# An antibody Fv against UPF0250 protein NMB1218

## The starting interface

The starting design was an antibody Fv, a paired heavy and light variable domain, modelled on the UPF0250 protein NMB1218. Every structure and outcome described here was computed, and none rests on a binding measurement.

Target sequence: MTEQKNKTSLIEFPCTFPLKVMGAVHPEFEQAVLDTVRLHAPDTQAHHITTRPSSKGNYTGATVQVKVENQEQLDNIYRALTSHELVKVVL

Starting design: VH: DVQLVESGGGLVQPGGSRKLSCAASGFTVGDYGMHWVRQAPEKGLEWVAYIKKGSDTTYYADTVKGRFTISRDNPKNTLFLQMTSLRSEDTAMYYCARLFGIDNFDPDDLAVWGAGTTVTVSS VL: DIQLTQSPASLAVSLGQRVTISCRASESLPPELQSLRQWYQQKPGQPPKLLIYAGSLLASGVPARFSGSGSGTDFSLNIHPVEEDDIAMYFCQQMLPDSATFGGGTKLEIK

Backbone model:
């Protein structure tokens, strides 16, 4: 009870949330991000993702426009992404 | 290559005003969120102000709200802190910084700090 | 406004020992904000130097004897083994959408 109350986001749901992911320079990185997000947000498509190299090219950045209905869904997406071997950090 | 250089500090009387400048090189200040952080003598770090990338949206610590204004001049690649109604507790080293976070999410370029400029508020 | 309570305020240890510096946030935060936790080292006369970002990730050039961990309201910096070069102030930091709060600092000394 208290943990859920204390974890309540200031985000108003439902919304489209811009998840920011930095990870490996790897040919499967974008697909891995998409597949992982789709575990909890199956309506997410490839056109919702944009990628950019990091400033020195050692990482790939991805921004995923994800439609989320509530905080628990968003939290599950974060947990799944942070557990992926190709993902360095999620914001 | 990436550098921040603060200037404009010095001695000022209580109730006075001072404008600090932070010249950036090696990156464009408008593309990043920028912060001012201060440190009183023999004390810890205190966040002061933040200006979001790509906008004029600003945030302030409660201790300076209403007295300080963060701004930037993107053509000159310079960040500012306008300080007014200065008090003795505003005496500190003032750093400008580009901090890792929402507006700077790049593991290749995590944090940039200037060397700071000292403001001393004394009668 | 979130507050960070850092402990201890100071400590002195022998070379080679383990140090743990703790930081406690005044509020529980969702995972997306818990990933915005940093640790800084500051030596006299220098600006802060980033050691740990995103809770547990080492900044470039930081030796592996530094580590960060934690979840929920509590997070920590661990140093093992402590070396002479580690004499410094250490600060935790929480980034939020509208602020960048620092802890009160910990002074580390070597006996």
């Amino acid at each position: 009870m208290t943990e859920q109350k204390n974890k309540t986001s200031l985000i108003e749901f439902p919304c489209t949330f811009p998840l920011k992911v930095m990870g490996a320079v790897h040919p499967e990185f974008e697909q891995a991000v998409l597949d992982t997000v789709r575990l909890h947000a199956p309506d997410t498509q490839a056109h919702h993702i944009t990628t950019r190299p990091s400033s020195k090219g050692n990482y790939t950045g991805a921004t995923v426009q994800v439609k989320v209905e509530n905080q628990e869904q968003l939290d599950n997406i974060y947990r799944a992404l942070t557990s992926h071997e190709l993902v360095k950090v999620v914001l | 290559d990436v550098q921040l250089v603060e200037s404009g500090g010095g001695l000022v009387q209580p109730g006075g005003s001072r404008k600090l400048s932070c010249a950036a090189s090696g990156f464009t200040v408008g593309d990043y969120g920028m912060h001012w952080v201060r440190q009183a003598p023999e004390k810890g770090l205190e966040w002061v102000a933040y200006i979001k990338k790509g906008s004029d949206t600003t945030y302030y610590a409660d201790t300076v709200k209403g007295r300080f204004t963060i701004s930037r001049d993107n053509p000159k690649n310079t960040l500012f802190l306008q300080m007014t109604s200065l008090r003795s507790e505003d005496t500190a080293m003032y750093y400008c910084a580009r901090l890792f976070g929402i507006d700077n999410f790049d593991p290749d370029d995590l944090a940039v700090w200037g060397a700071g400029t000292t403001v001393t508020v004394s009668s | 406004d979130i507050q960070l309570t850092q402990s201890p305020a100071s400590l002195a240890v022998s070379l080679g020992q383990r140090v743990t510096i703790s930081c406690r946030a005044s509020e529980s935060l969702p995972p997306e904000l818990q990933s915005l936790r940093q640790w800084y080292q500051q030596k006299p006369g220098q600006p802060p130097k980033l050691l740990i970002y995103a809770g547990s990730l080492l900044a470039s050039g930081v030796p592996a004897r530094f580590s960060g961990s934690g979840s929920g309201t509590d997070f920590s910096l661990n140093i093992h083994p402590v070396e002479e070069d580690d004499i410094a102030m250490y600060f935790c930091q929480q980034m939020l959408p509208d602020s960048a709060t620092f802890g009160g600092g910990t002074k580390l000394e070597i006996k």

Antibody residues carry the prefix H: or L: for the heavy or light chain, and target residues have none. Numbering runs sequentially along each chain rather than following an antibody convention.

The heavy chain bound mainly through its third complementarity-determining region, CDR-H3. H:Phe105 lay across the target's strand residues Lys20, Met22, Val89, Val90 and Leu91, while H:Pro107 rested against Met22 and Tyr59. H:Asp106 and H:Asp108 hydrogen-bonded to the loop running from Ser54 to Tyr59.

In the light chain, CDR-L1 reached from a helix bearing Gln71, Asp75 and Tyr78 to the strand ending at Leu91, and CDR-L2 touched Lys88. Each new design was made from, and compared with, the best one so far, called the incumbent.

## CDR-L1

With L:Gln34→Phe, predicted affinity was higher, and this design became the incumbent. Neither side chain kept a steady contact with the target, although a backbone hydrogen bond appeared between L:Ser28 and Thr8. The aromatic ring may have influenced the shape of CDR-L1, but the contacts did not establish a cause.

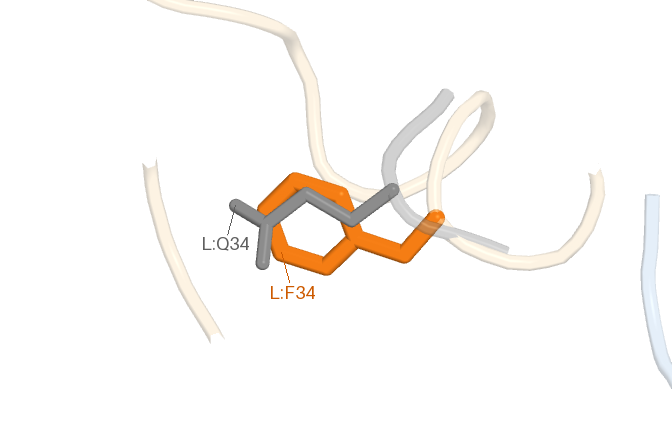
L:Gln34→Phe, with the old side chain in gray and the new in orange; target residues, blue in these close-ups, are too distant to be drawn here. The close-ups each come from a single predicted structure, whose polar contacts are dashed; the discussion ignores those that don't recur across predictions.

L:Leu36→Phe underperformed the incumbent in silico by a wide margin. The leucine had packed against Leu91, whereas the phenylalanine design could not be placed reliably on the target. Both residues are hydrophobic, so the difficulty probably lay in shape: a broad, rigid ring may not fit where a branched aliphatic chain did.

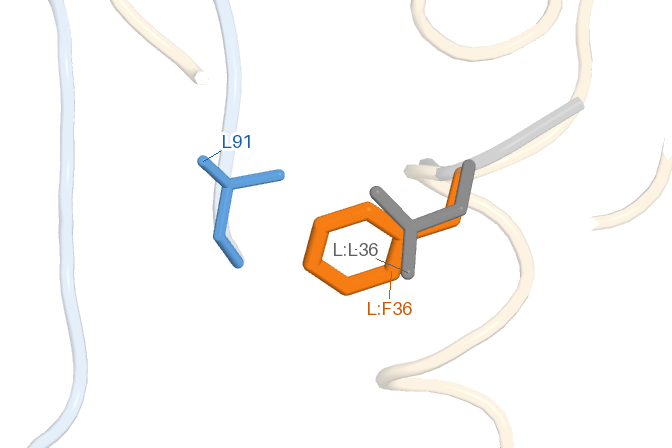
L:Leu36→Phe beside Leu91 of the target.

L:Glu32→Gln left computed binding about the same, and the incumbent stayed. The glutamate had hydrogen-bonded to Gln71 and packed against Tyr78, but its negative charge sat close to that of Asp75. Glutamine removed this repulsion and kept the Tyr78 contact while giving up the hydrogen bond. The pose also shifted: H:Phe100 met Val89, H:Phe105 left Val89 and Val90, and the bond to Thr8 disappeared. Gains and losses may have cancelled.

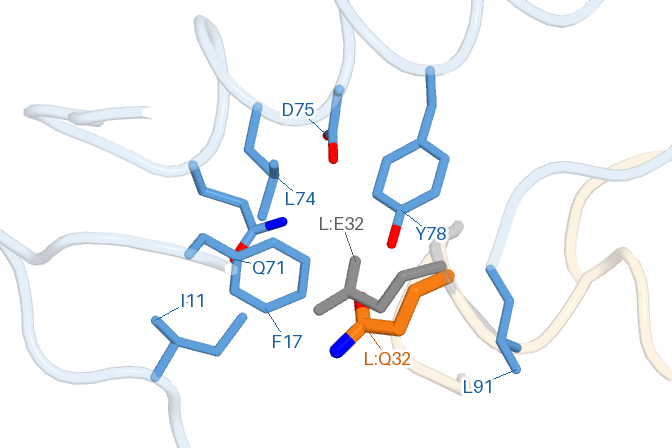
L:Glu32→Gln among target residues including Gln71, Asp75 and Tyr78.

The calculation was essentially indifferent to L:Ser28→Tyr, which was not kept. The serine's backbone hydrogen bond to Thr8 gave way to a glancing contact with the same loop residue. The larger side chain was accommodated but found little to pack against.

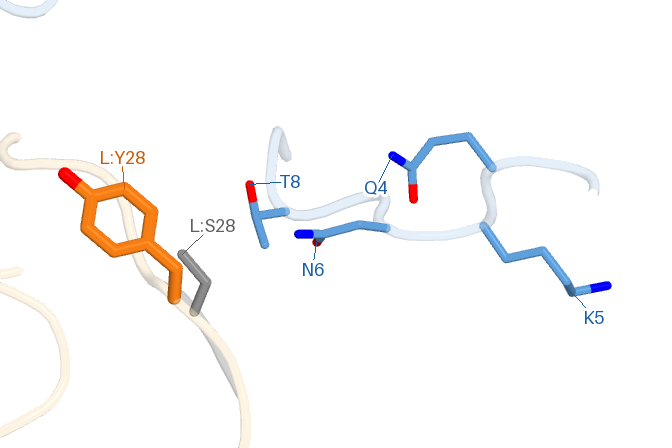
L:Ser28→Tyr near Gln4, Lys5, Asn6 and Thr8 of the target.

L:Ser28→Gln also made no appreciable difference to predicted affinity and was set aside. Glutamine had no lasting contact with the target. Since both replacements gave up the Thr8 bond without penalty, that bond probably contributed little.

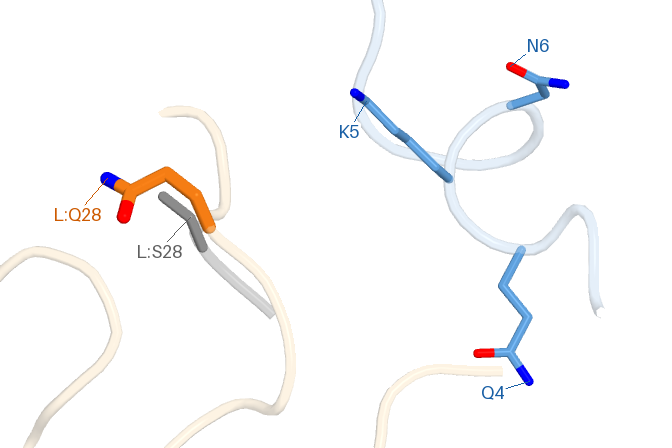
L:Ser28→Gln near Gln4, Lys5 and Asn6 of the target.

## CDR-H3 and the light-chain contacts

Computed binding went down with H:Asp108→Glu + L:Ser35→Gly, and the pair was dropped. H:Asp108 had hydrogen-bonded to Ser54 and Asn58 and to the backbone of Lys56, Gly57 and Asn58. Glutamate, longer by one methylene group, kept much of this network but lost the backbone bonds to Gly57 and Asn58 and the packing against Ser54.

In the same design, L:Gly35 merely brushed Val90 and Leu91, where serine had hydrogen-bonded to the Val90 backbone. The H:Phe105 contact with Val90 and the Thr8 bond also vanished. Either substitution, or both, could have caused the decline.

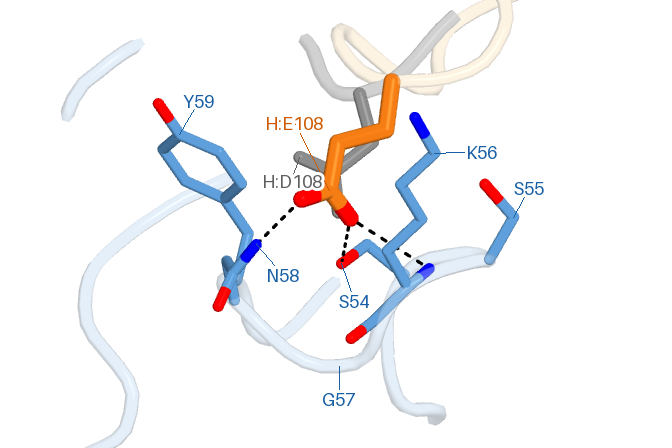
H:Asp108→Glu at the target loop from Ser54 to Tyr59.

H:Ile102→Val + L:Ala54→Met was disfavored by the calculation, leaving the incumbent in place. The isoleucine had only grazed Lys20 and Leu91, and the shorter valine grazed Lys20 alone. In CDR-L2, methionine packed against Val89 as alanine had, but L:Leu57 lost its contact with Lys88, and the Thr8 bond was again absent. The added bulk may have displaced CDR-L2, although the two substitutions could not be judged separately.

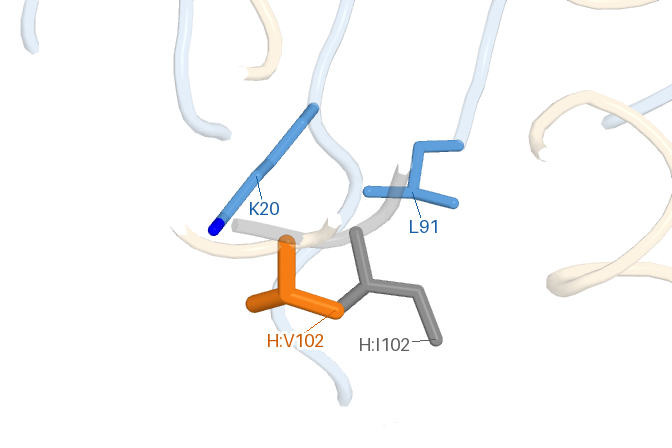
H:Ile102→Val beside Lys20 and Leu91 of the target.

H:Asp108→Asn was predicted to diminish binding sharply and was discarded. The aspartate had been closely engaged with the Ser54–Tyr59 loop, but the asparagine design yielded no trustworthy pose. Asparagine is nearly the same size, yet it lacks the charge and replaces an accepting oxygen with a donating NH₂ group. This suggested that the loop's backbone NH groups and polar side chains were best served by a carboxylate.

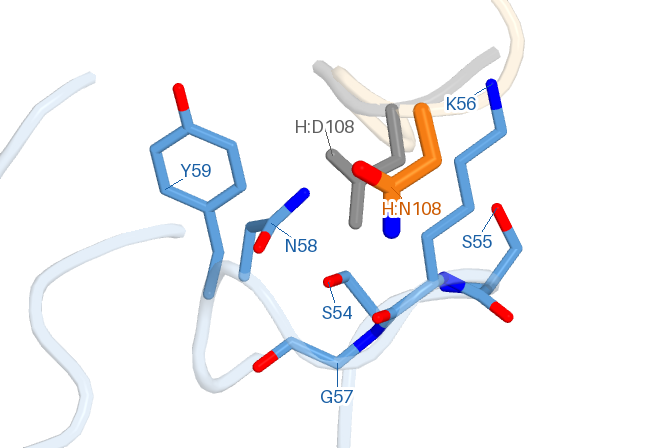
H:Asp108→Asn, laid onto the earlier design's pose, at the target loop from Ser54 to Tyr59.

For L:Ser28→Asp, predicted affinity was lower, so serine remained. Aspartate made no steady target contact and lost the Thr8 bond, but the same had been true of glutamine, which carried no penalty. The contacts therefore did not explain the result.

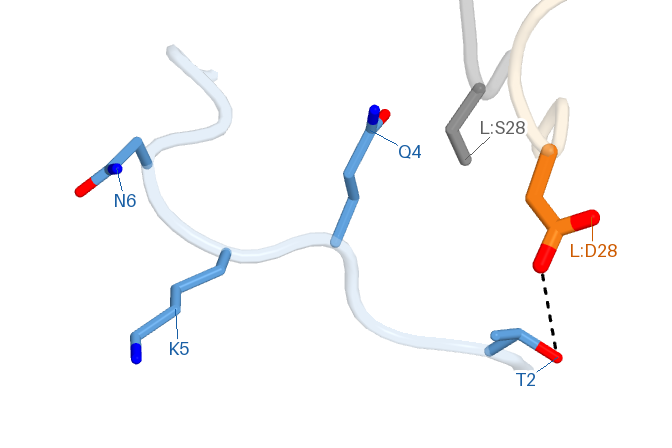
L:Ser28→Asp near Thr2, Gln4, Lys5 and Asn6 of the target.

## The base of CDR-H3 and the target helix

H:Leu99→Phe outperformed the incumbent in silico and took its place, carrying L:Phe34 with it. Neither leucine nor phenylalanine had a persistent target contact, and the only change noted was loss of the Thr8 bond. Position 99 lies at the base of CDR-H3, so the ring may have helped support that loop from within the antibody.

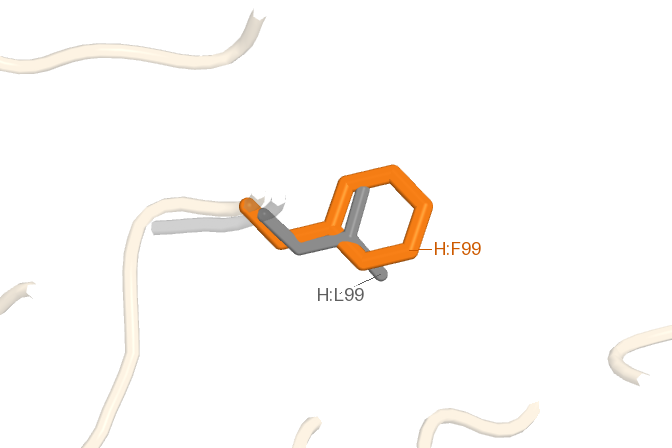
H:Leu99→Phe, with no target residue close enough to be drawn.

Computed binding went up with L:Glu32→Met + L:Leu33→Gly, and both substitutions joined the incumbent. Methionine gave up the hydrogen bond to Gln71, removed the negative charge beside Asp75, and packed against Phe17 and Leu91 as well as Tyr78. Position 33 made no steady contact before or after.

Glutamine at position 32 had also removed the charge, without a net gain, so the added hydrophobic packing was a plausible source of the benefit. Glycine might equally have helped by letting the loop adjust, and neither substitution was tried alone.

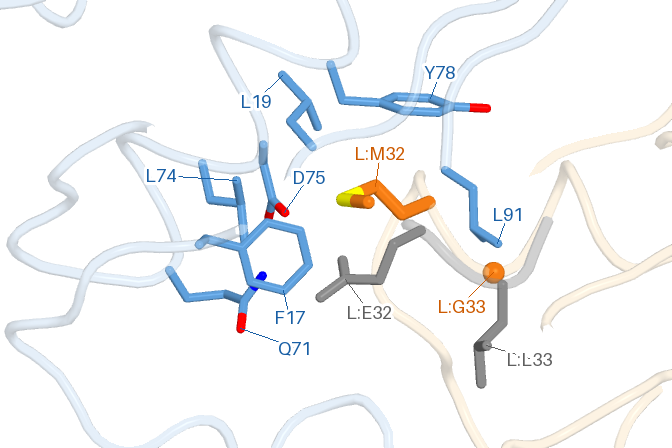
L:Glu32→Met + L:Leu33→Gly, with target residues including Phe17, Gln71, Asp75, Tyr78 and Leu91.

## CDR-H3 and CDR-L3

The calculation strongly disfavored H:Asp108→Arg, and aspartate was retained. In place of the hydrogen-bond network with the Ser54–Tyr59 loop, there was no dependable binding arrangement. Arginine is long, positive and a hydrogen-bond donor. Like the glutamate and asparagine results, this was consistent with a site suited to a short, negatively charged acceptor.

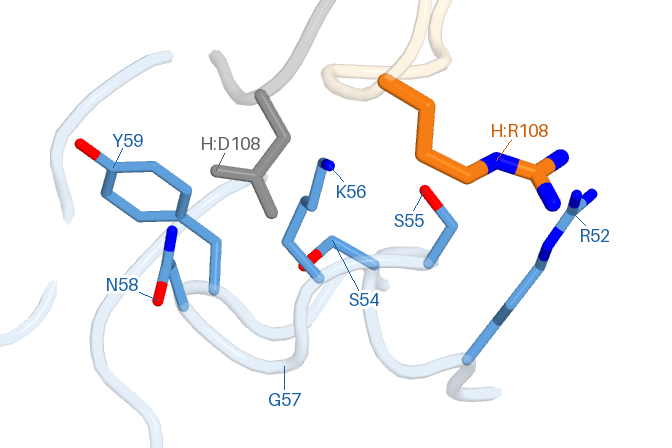
H:Asp108→Arg beside Arg52 and the target loop from Ser54 to Tyr59.

With H:Gly101→Trp, predicted affinity fell far below that of the incumbent. Tryptophan, like glycine, scarcely reached Leu91, but the pose moved. H:Asp106 gained a hydrogen bond to Ser55, while H:Asp109 lost its own bond to that residue and H:Phe105 lost contact with Val90. CDR-H3 may have depended on glycine's small size or backbone freedom.

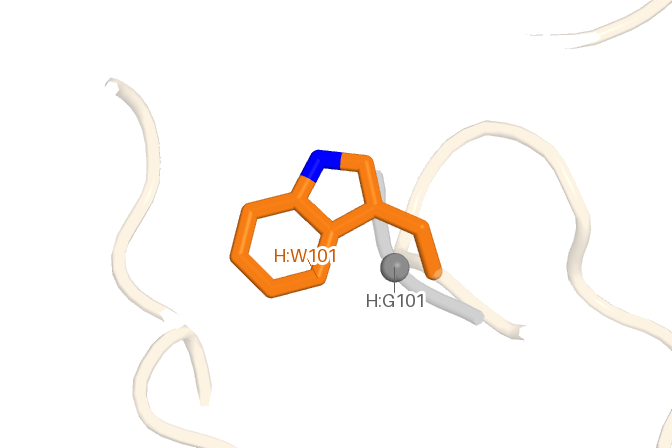
H:Gly101→Trp, with no target residue near enough to be shown.

H:Asp106→Lys + L:Ser99→Tyr was predicted to diminish binding greatly and was not carried forward. H:Asp106 had packed against Ser54 and hydrogen-bonded to the Ser55 backbone, whereas L:Ser99, in CDR-L3, had no stable target contact. The new design could not be positioned with confidence. Charge reversal at a contacting residue seemed the likelier cause, but the tyrosine could not be excluded.

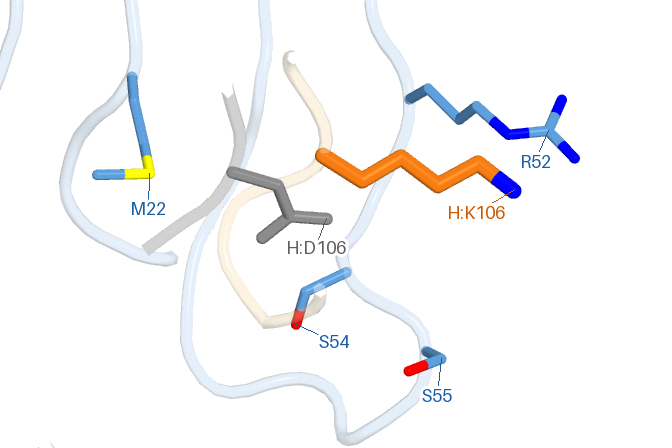
H:Asp106→Lys near Met22, Arg52, Ser54 and Ser55 of the target.

L:Asp98→Asn had little effect on computed binding, and the incumbent stood. Neither residue engaged the target steadily at this CDR-L3 position. The same exchange had been very costly at H:Asp108, illustrating how much a carboxylate's value depends on its surroundings.

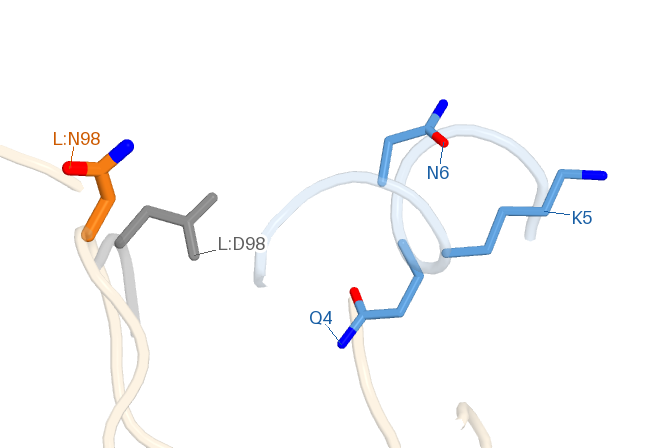
L:Asp98→Asn near Gln4, Lys5 and Asn6 of the target.

## The whole complex

The best design combined L:Gln34→Phe, H:Leu99→Phe and L:Glu32→Met + L:Leu33→Gly. It far outperformed the starting design in silico, and its interface was predicted with confidence.

Final design: VH: DVQLVESGGGLVQPGGSRKLSCAASGFTVGDYGMHWVRQAPEKGLEWVAYIKKGSDTTYYADTVKGRFTISRDNPKNTLFLQMTSLRSEDTAMYYCARFFGIDNFDPDDLAVWGAGTTVTVSS VL: DIQLTQSPASLAVSLGQRVTISCRASESLPPMGFSLRQWYQQKPGQPPKLLIYAGSLLASGVPARFSGSGSGTDFSLNIHPVEEDDIAMYFCQQMLPDSATFGGGTKLEIK

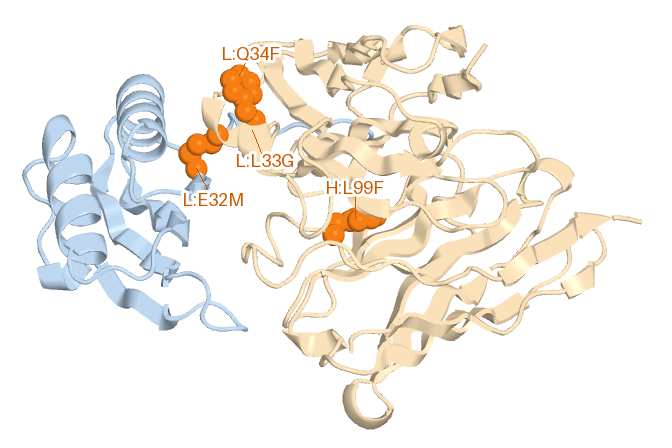
The final complex, with the target in pale blue, the antibody in pale orange and the side chains that differ from the start as orange spheres.

## What the target asks of a binder

At the Ser54–Tyr59 loop, the predictions favored short acidic side chains, most clearly H:Asp108, with H:Asp106 and H:Asp109 bonding to Ser55. Across the strands, the modelled interface rested on hydrophobic packing by H:Phe105, H:Pro107, H:Ile102 and L:Leu36, of which the first two were never varied. L:Ser35 bonded to the Val90 backbone, while L:Ala54 and L:Leu57 covered Val89 and Lys88.

At Phe17, Tyr78 and Leu91, the calculation favored a flexible nonpolar side chain, L:Met32, together with neighboring L:Gly33. It also favored phenylalanine at H:99 and L:34, away from direct contact.

The changes most strongly disfavored were neutralizing or reversing the charge of H:Asp108, placing a large ring at L:36 or H:101, and pairing lysine at H:106 with tyrosine at L:99. Varying L:28 or L:98 brought no predicted gain, and aspartate at L:28 was disfavored.